The target is a polymerase beta nucleotidyltransferase domain-containing protein from Cyanophyceae: MAFSTHLLDARLARERKQNEQTRQQLLQETLDWLTANAQRYGISSGYLFGSVIEPNRFTQRSDVDLAVETHKTGNICGLMGALSAHLCRDVDCVPLDQCHFAAKIRDIGLIWTAKD

The starting design is a minibinder of 73 residues: PPPPPVKARLREIRAAVGEVMAEPQEEYLRRRRELERAGSEGARRELREIMRRFKELAKVYGVFLETVFALLA

Predicted starting complex, target first:
Amino acid sequence: MAFSTHLLDARLARERKQNEQTRQQLLQETLDWLTANAQRYGISSGYLFGSVIEPNRFTQRSDVDLAVETHKTGNICGLMGALSAHLCRDVDCVPLDQCHFAAKIRDIGLIWTAKD
Amino acid sequence: PPPPPVKARLREIRAAVGEVMAEPQEEYLRRRRELERAGSEGARRELREIMRRFKELAKVYGVFLETVFALLA
């Protein structure tokens, strides 16, 4: 039996709207958390990139993508885990000095800086 | 008034966990760079697997740290 395209279209539109609302909420929560907490892990600044900063591109399966300025003593593992637990969402974090697309991230990414 | 050592102890605990994780983190990042440079389909498959394991490791230690700090604070 063919599925009604009107009902499918309506459900997909609601899903896209919900996903975009989630993106905006996670983006703001991520920026707030990093500002307040990243220094605890030896990480003071970086960028958000990927679908979390791209309108209408974030889905239920999307990770929050984070790049950090390099710290030899920085605890990327701890930051990833704590932020992921706070957001209830997977986080992927890369150091900028070890990333071959760092120039693009610095160009199009959303910069963040942790408080003292 | 409560002594400042609670905050100092939390910083010490966080630093000690960071030291324990430094070698696994550096090994992960080194291997990640190698696989990204290689670029083959096999390298991309292995990359996805080590990223998955590192995220799981991160969740264990990150949740542990935040739980301990919440209980001690």
């Amino acid at each position: 039996m063919a599925f009604s395209t009107h009902l499918l279209d309506a459900r997909l539109a609601r899903e896209r709207k919900q996903n975009e609302q989630t993106r905006q909420q996670l983006l703001q929560e991520t920026l707030d958390w990093l500002t307040a907490n990243a220094q605890r892990y030896g990480i003071s600044s970086g960028y958000l990139f990927g679908s979390v900063i791209e309108p209408n591109r974030f889905t239920q399966r999307s990770d929050v993508d984070l790049a950090v300025e390099t710290h030899k003593t920085g605890n990327i593992c701890g930051l990833m885990g704590a932020l992921s637990a706070h957001l209830c969402r997977d986080v992927d974090c890369v150091p900028l000095d070890q990333c071959h697309f760092a120039a693009k991230i610095r160009d199009i990414g959303l910069i963040w800086t942790a408080k003292d | 008034p409560p002594p400042p050592p609670v905050k100092a102890r939390l910083r010490e605990i966080r630093a000690a966990v960071g030291e324990v994780m430094a070698e696994p983190q550096e090994e992960y990042l080194r291997r990640r760079r190698e696989l990204e440079r290689a670029g083959s389909e096999g390298a991309r498959r292995e990359l996805r697997e080590i990223m998955r394991r590192f995220k799981e490791l991160a969740k264990v230690y990150g949740v542990f740290l935040e739980t301990v700090f919440a209980l001690l604070a």

The binder meets the target with two helices. The site centres on a target helix carrying Ile76, Cys77 and Met80. To one side lie the target's acidic Asp63, Asp90 and Asp92, followed by Val94, Pro95 and a loop bearing Gln98 and His100; Arg40 and Tyr41, on another helix, form a further edge. All structures and changes in binding described here come from computation, not experiment. Each step edits the best design so far and is compared with it.

The first step, G62M/L65M, is predicted to impair binding. On the binder's second helix, Met62 rests against the target's Gly81 and Ala82, which glycine only grazed, while Met65 loses leucine's faint contact with the target's Tyr41. The binder's Tyr61 gains contacts, including a hydrogen bond to the target's Asn75, but its Met21 leaves the target's Cys77. These mixed changes single out neither edit, and the starting design is kept.

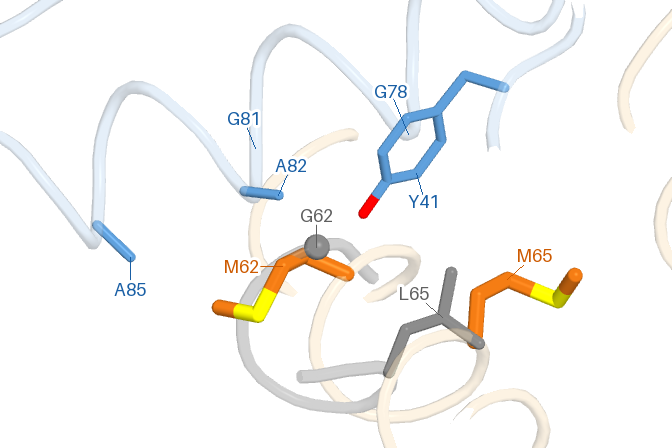
G62M/L65M near the target's Tyr41, Gly81 and Ala82, with old side chains in gray, new ones in orange and target residues in blue. These views use one predicted model apiece and draw its polar contacts as dashes; the text counts only contacts that most of the models share.

K55Y is predicted to impair binding severely. Lys55, on the binder's second helix, forms a salt bridge with the target's Asp63, and with tyrosine there the binder cannot be placed reliably. A bulky, neutral ring is probably a poor substitute for a flexible cation beside this acidic patch.

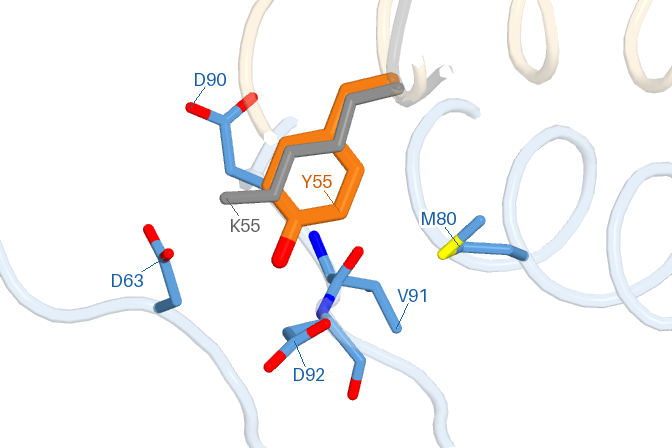
K55Y beside the target's Asp63, Met80, Asp90 and Asp92.

A large loss of predicted binding follows E36R. Glu36, on the binder's first helix, only brushes the target's Gln98 and His100, yet the arginine variant yields no trustworthy complex. The reversed charge or longer side chain may be responsible, but such light contacts do not explain the result.

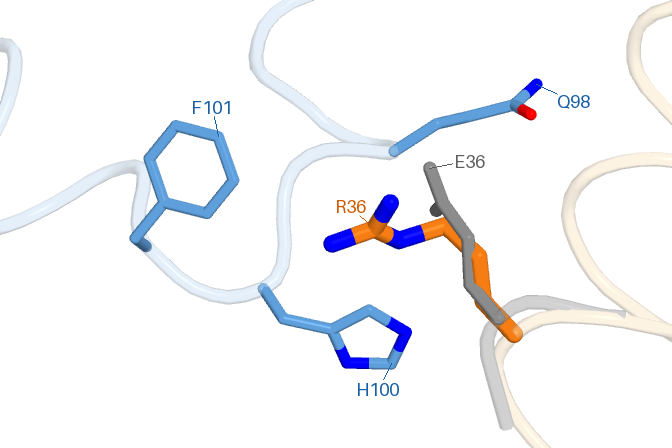
E36R with the target's Gln98, His100 and Phe101.

R32V is predicted to impair binding greatly. From the binder's first helix, Arg32 pairs with the target's Asp92 and lies against its Val94. Valine has neither the charge nor the reach of arginine and is less suited to a helix, any of which could account for the variant's uncertain placement.

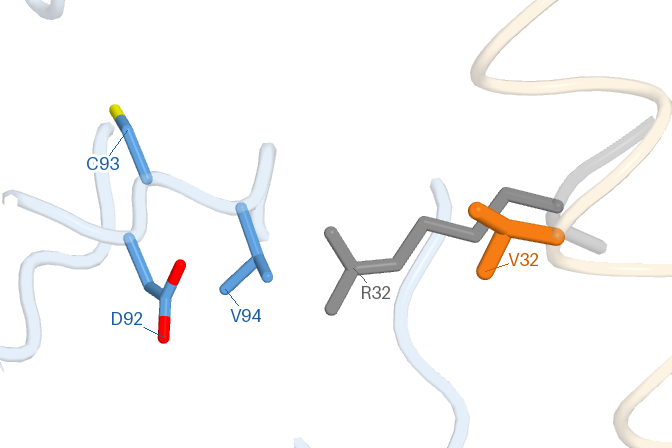
R32V next to the target's Asp92, Cys93 and Val94.

With K55E, predicted binding falls sharply. The edit puts an acid where the binder's lysine paired with the target's Asp63, and no dependable arrangement emerges. Repulsion is plausible, although the earlier tyrosine suggests that losing the positive charge may be enough.

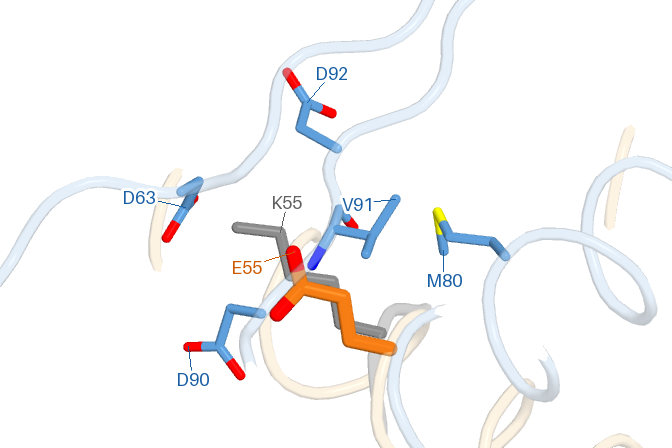
K55E facing the target's Asp63, Asp90 and Asp92.

The pair Q25S/K59Y is predicted to impair binding substantially. Gln25, on the binder's first helix, hydrogen-bonds to the target backbone at Gly74, Ile76 and Cys77, while Lys59, on its second, forms a salt bridge with the target's Asp90. Serine is probably too short for the former role, and tyrosine lacks the charge for the latter. The complex becomes uncertain, and the two effects cannot be separated.

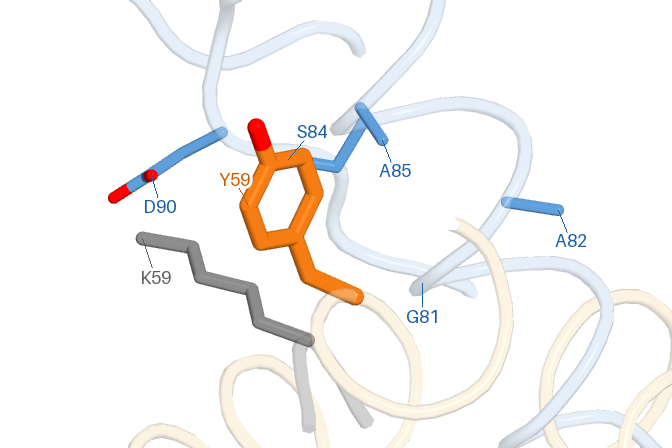
K59Y, overlaid on the earlier design's pose, near the target's Ser84, Ala85 and Asp90.

On its own, Q25V brings a large predicted impairment. Valine could in principle replace glutamine's nonpolar contact with the target's Ile76, but its side chain cannot hydrogen-bond to the backbone there. The binder has no well-defined position, which suggests that the glutamine amide helps to anchor it.

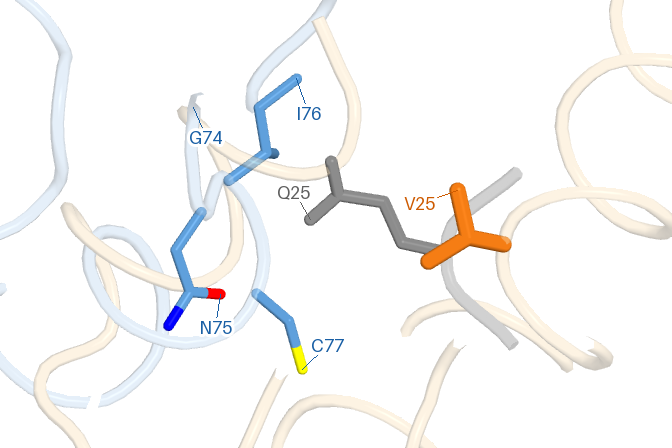
Q25V, overlaid on the earlier design's pose, beside the target's Gly74, Ile76 and Cys77.

R33S/F54L is also predicted to impair binding severely. The binder's Arg33 hydrogen-bonds to the target's Gln98 from the first helix, and its Phe54 covers the target's Cys77 and Met80 from the second. Both replacements are smaller and may fall short of these partners, but the variant's structure is too uncertain to show this, and either edit could be responsible.

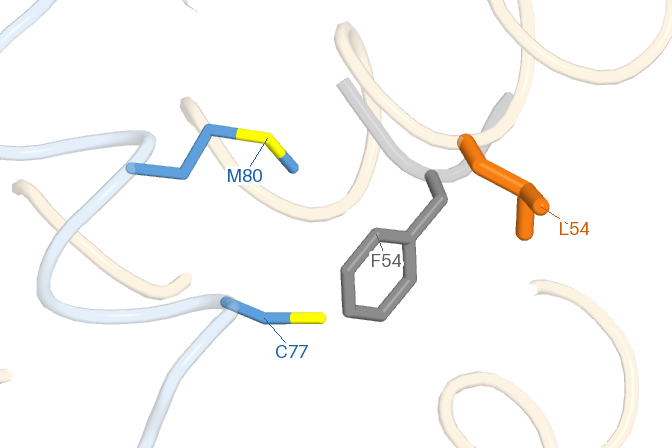
F54L with the target's Cys77 and Met80.

Binding is expected to be much weaker with A58I/K59Q. Ala58, on the binder's second helix, fits against the target's Cys77 and Met80, where a branched isoleucine may be too large. Glutamine at binder position 59 meanwhile removes the charge that paired with the target's Asp90. No reliable complex is obtained, and crowding cannot be distinguished from the lost salt bridge.

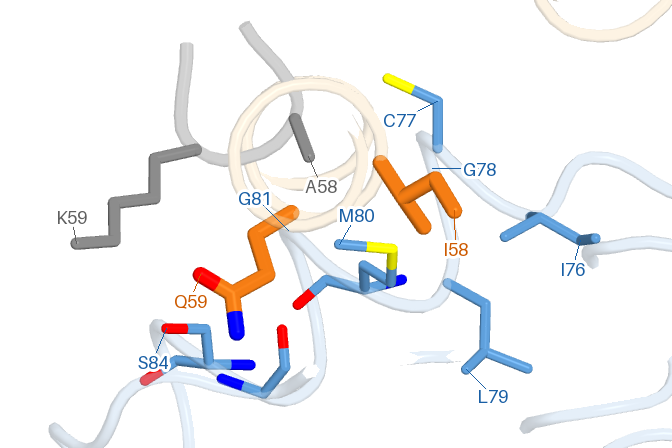
A58I/K59Q, overlaid on the earlier design's pose, by the target's Cys77, Met80, Gly81 and Ser84.

E36H/K55D is predicted to impair binding heavily. Histidine replaces the binder's glutamate at the fringe of the target's Gln98 and His100, aspartate replaces the partner of the target's Asp63, and the binding geometry is left unresolved. The result agrees with the other edits of the binder's Lys55, though His36 may contribute.

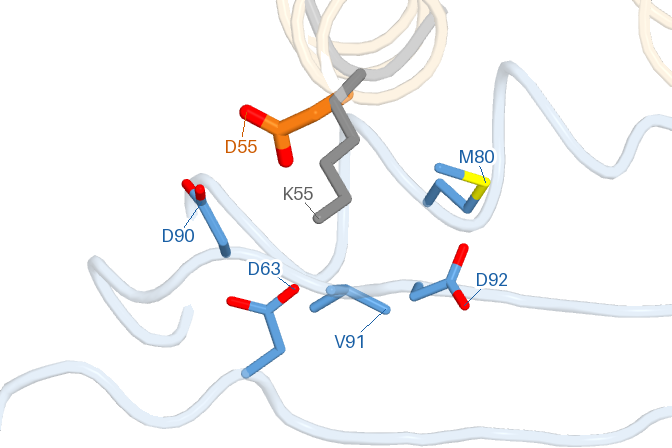
K55D, overlaid on the earlier design's pose, near the target's Asp63, Asp90 and Asp92.

For R32M, the prediction is a steep loss of binding. Methionine is long and favours helices, yet, as with valine, the binder finds no convincing position. Both edits remove the salt bridge to the target's Asp92, so charge is the likeliest requirement here. The starting design remains the best design so far.

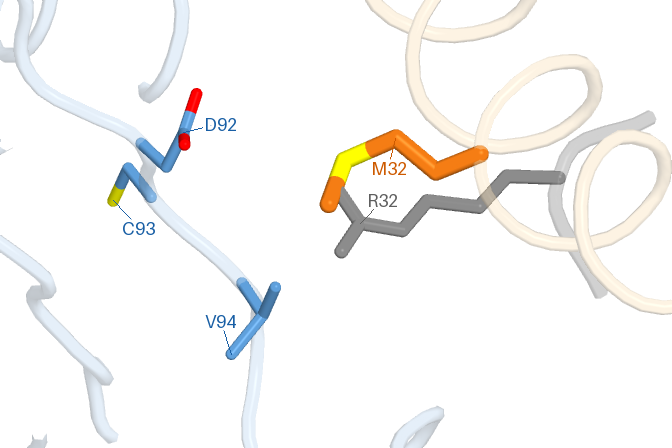
R32M alongside the target's Asp92, Cys93 and Val94.

L65F is predicted to improve binding greatly. On the binder's second helix, phenylalanine settles against the target's Tyr41, which leucine scarcely reached, probably because the ring offers a broader surface. The binder's Leu57 and Tyr61 also come to touch the target's Cys77. The target's Arg40 gains a salt bridge with the binder's Glu66 and no longer sits near the like charge of the binder's Arg14. The edit is carried forward.

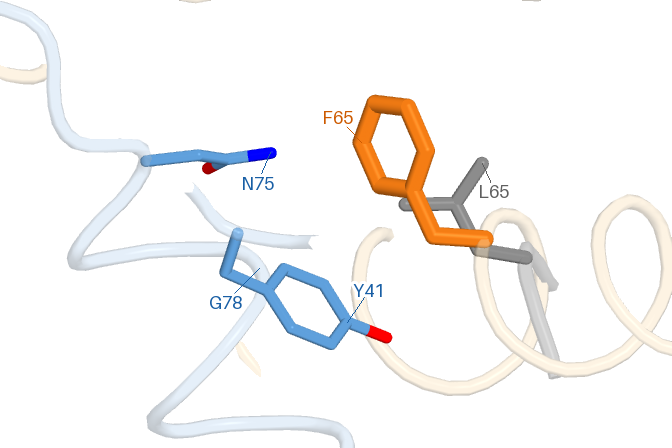
L65F with the target's Tyr41, Asn75 and Gly78.

Added to this design, R33L/A58N is predicted to impair binding severely. Leucine at binder position 33 cannot keep arginine's hydrogen bond to the target's Gln98, and asparagine at 58 brings a larger, polar group to the target's Cys77 and Met80. Either could explain why the complex cannot be modelled with confidence.

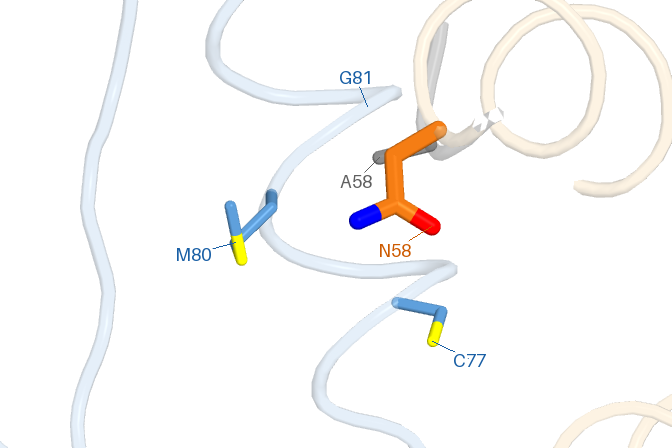
A58N near the target's Cys77, Met80 and Gly81.

L29A/K59R causes a large drop in predicted binding. On the binder's first helix, Ala29 still touches the target's Pro95, as leucine did. The binder's Arg59 gives up lysine's salt bridge with the target's Asp90, instead hydrogen-bonding to its Ser84 and leaning on its Ala85, so conserving a charge need not conserve its partner. The binder's Arg33 and Leu57 also lose the target's Gln98 and Cys77, respectively. Neither edit is isolated, and neither is kept.

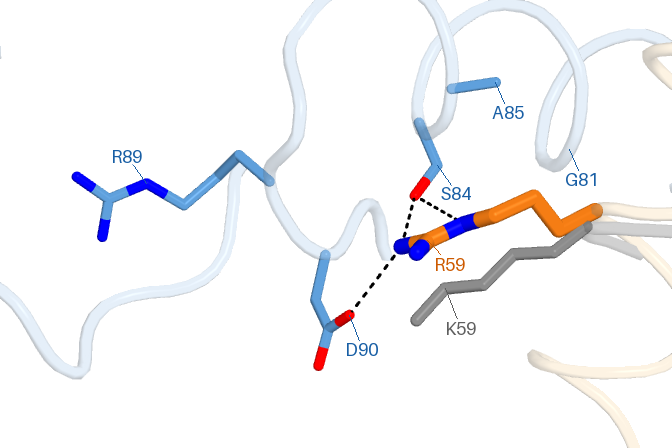
K59R among the target's Ser84, Ala85 and Asp90.

F69W is predicted to impair binding strongly. Phe69, late in the binder's second helix, lies on the target's Arg40 and Tyr41, whereas tryptophan makes no lasting contact. The binder's Phe65 comes away from the target's Tyr41, its Leu57 and Tyr61 leave the target's Cys77, and its Arg14 again approaches the target's Arg40. The larger ring seems to dislodge this end of the helix.

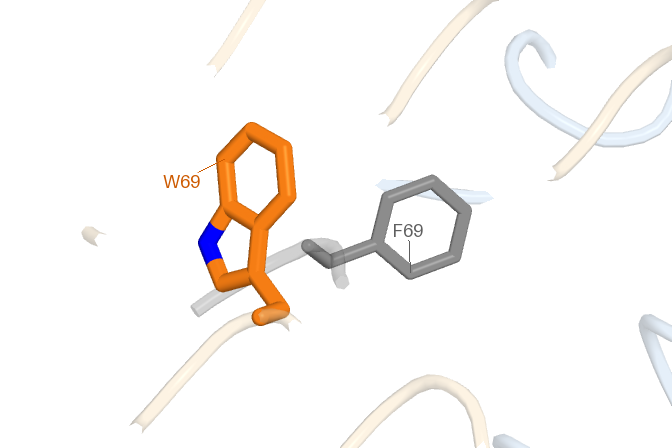
F69W, with the old binder overlaid on the new pose and no target residue near enough to draw.

P5E/F65L is predicted to improve binding, and becomes the best design so far. Position 5, at the start of the binder's first helix, has no persistent target contact as either proline or glutamate. The binder's restored Leu65 now rests on the target's Tyr41, and its Tyr61 adds a hydrogen bond to the target's Asn75 and contact with its Gly78, although some packing on the target's Cys77 and Met80 is lost. Since F65L reverses the earlier edit, P5E alone separates this design from the start. Glutamate may stabilise the helix's amino terminus, but direct contacts do not explain its effect.

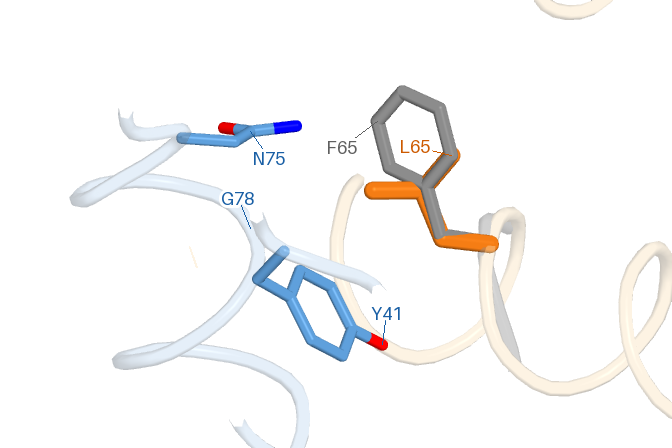
F65L with the target's Tyr41, Asn75 and Gly78.

In this background, F69I is predicted to impair binding greatly. Isoleucine loses phenylalanine's hold on the target's Arg40 and Tyr41. Although the binder's Met21 regains the target's Cys77, its Tyr61 leaves the target's Asn75 and Cys77, and its Arg14 returns to the target's Arg40. Taken with tryptophan, this suggests that the position depends on phenylalanine's size and shape, beyond hydrophobicity alone.

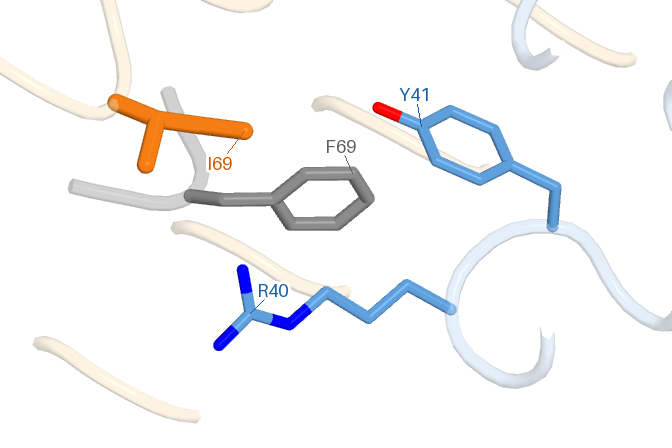
F69I beside the target's Arg40 and Tyr41.

Predicted binding is far weaker after E36H/E66I. In the best design so far, the binder's Glu36 touches the target's His100, while its Glu66 pairs with the target's Arg40, hydrogen-bonds to Tyr41 next to it and contacts the target's Ala82. Isoleucine can make neither polar interaction, a plausible reason for the variant's doubtful placement, but E36H is never tested alone and may share the responsibility.

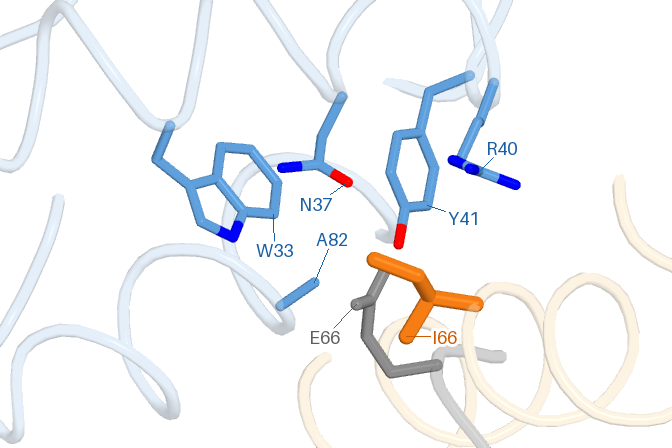
E66I near the target's Trp33, Arg40, Tyr41 and Ala82.

The best design overall carries only P5E and is predicted to bind far better than the start: PPPPEVKARLREIRAAVGEVMAEPQEEYLRRRRELERAGSEGARRELREIMRRFKELAKVYGVFLETVFALLA

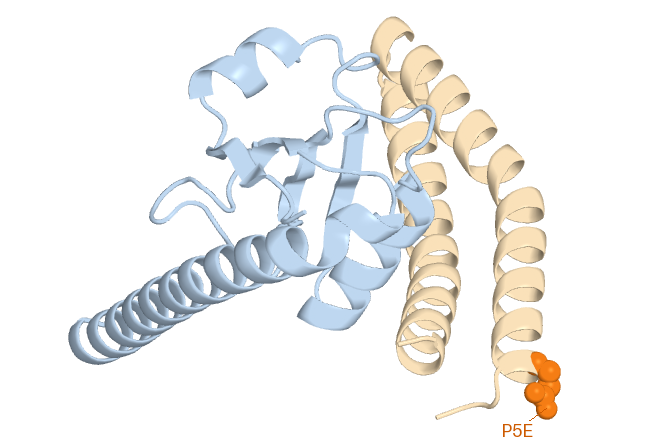
The final complex, with the target in pale blue, the binder in pale orange and the side chain changed by P5E as orange spheres.

The predictions favour a binder that covers the target's central helix closely and matches the charges on either side. On the binder's first helix, this means an amide at Gln25 for the target backbone around Ile76 and a long cation at Arg32 for the target's Asp92. On the second, it means a positive Lys55 for the target's Asp63 and a phenyl ring at Phe69 for the target's Arg40 and Tyr41. Binder position 65 suits a hydrophobic side chain that reaches that tyrosine, whether phenylalanine or, alongside Glu5, leucine. Away from the interface, glutamate is favoured over proline at binder position 5.

Evidence from paired edits more tentatively supports the binder's Phe54 and small Ala58 over the target's Cys77 region, its Leu29 and Arg33 against the target's Pro95 and Gln98, and its Lys59 and Glu66 opposite the target's Asp90 and Arg40. The binder's Tyr61 joins the interface in both improved designs, though its contacts alone do not ensure a predicted gain. In the binder, the predictions argue against removing the positive charge at 32 or 55, shortening Gln25, placing arginine at 36, and exchanging Phe69 for a larger ring or a branched aliphatic side chain.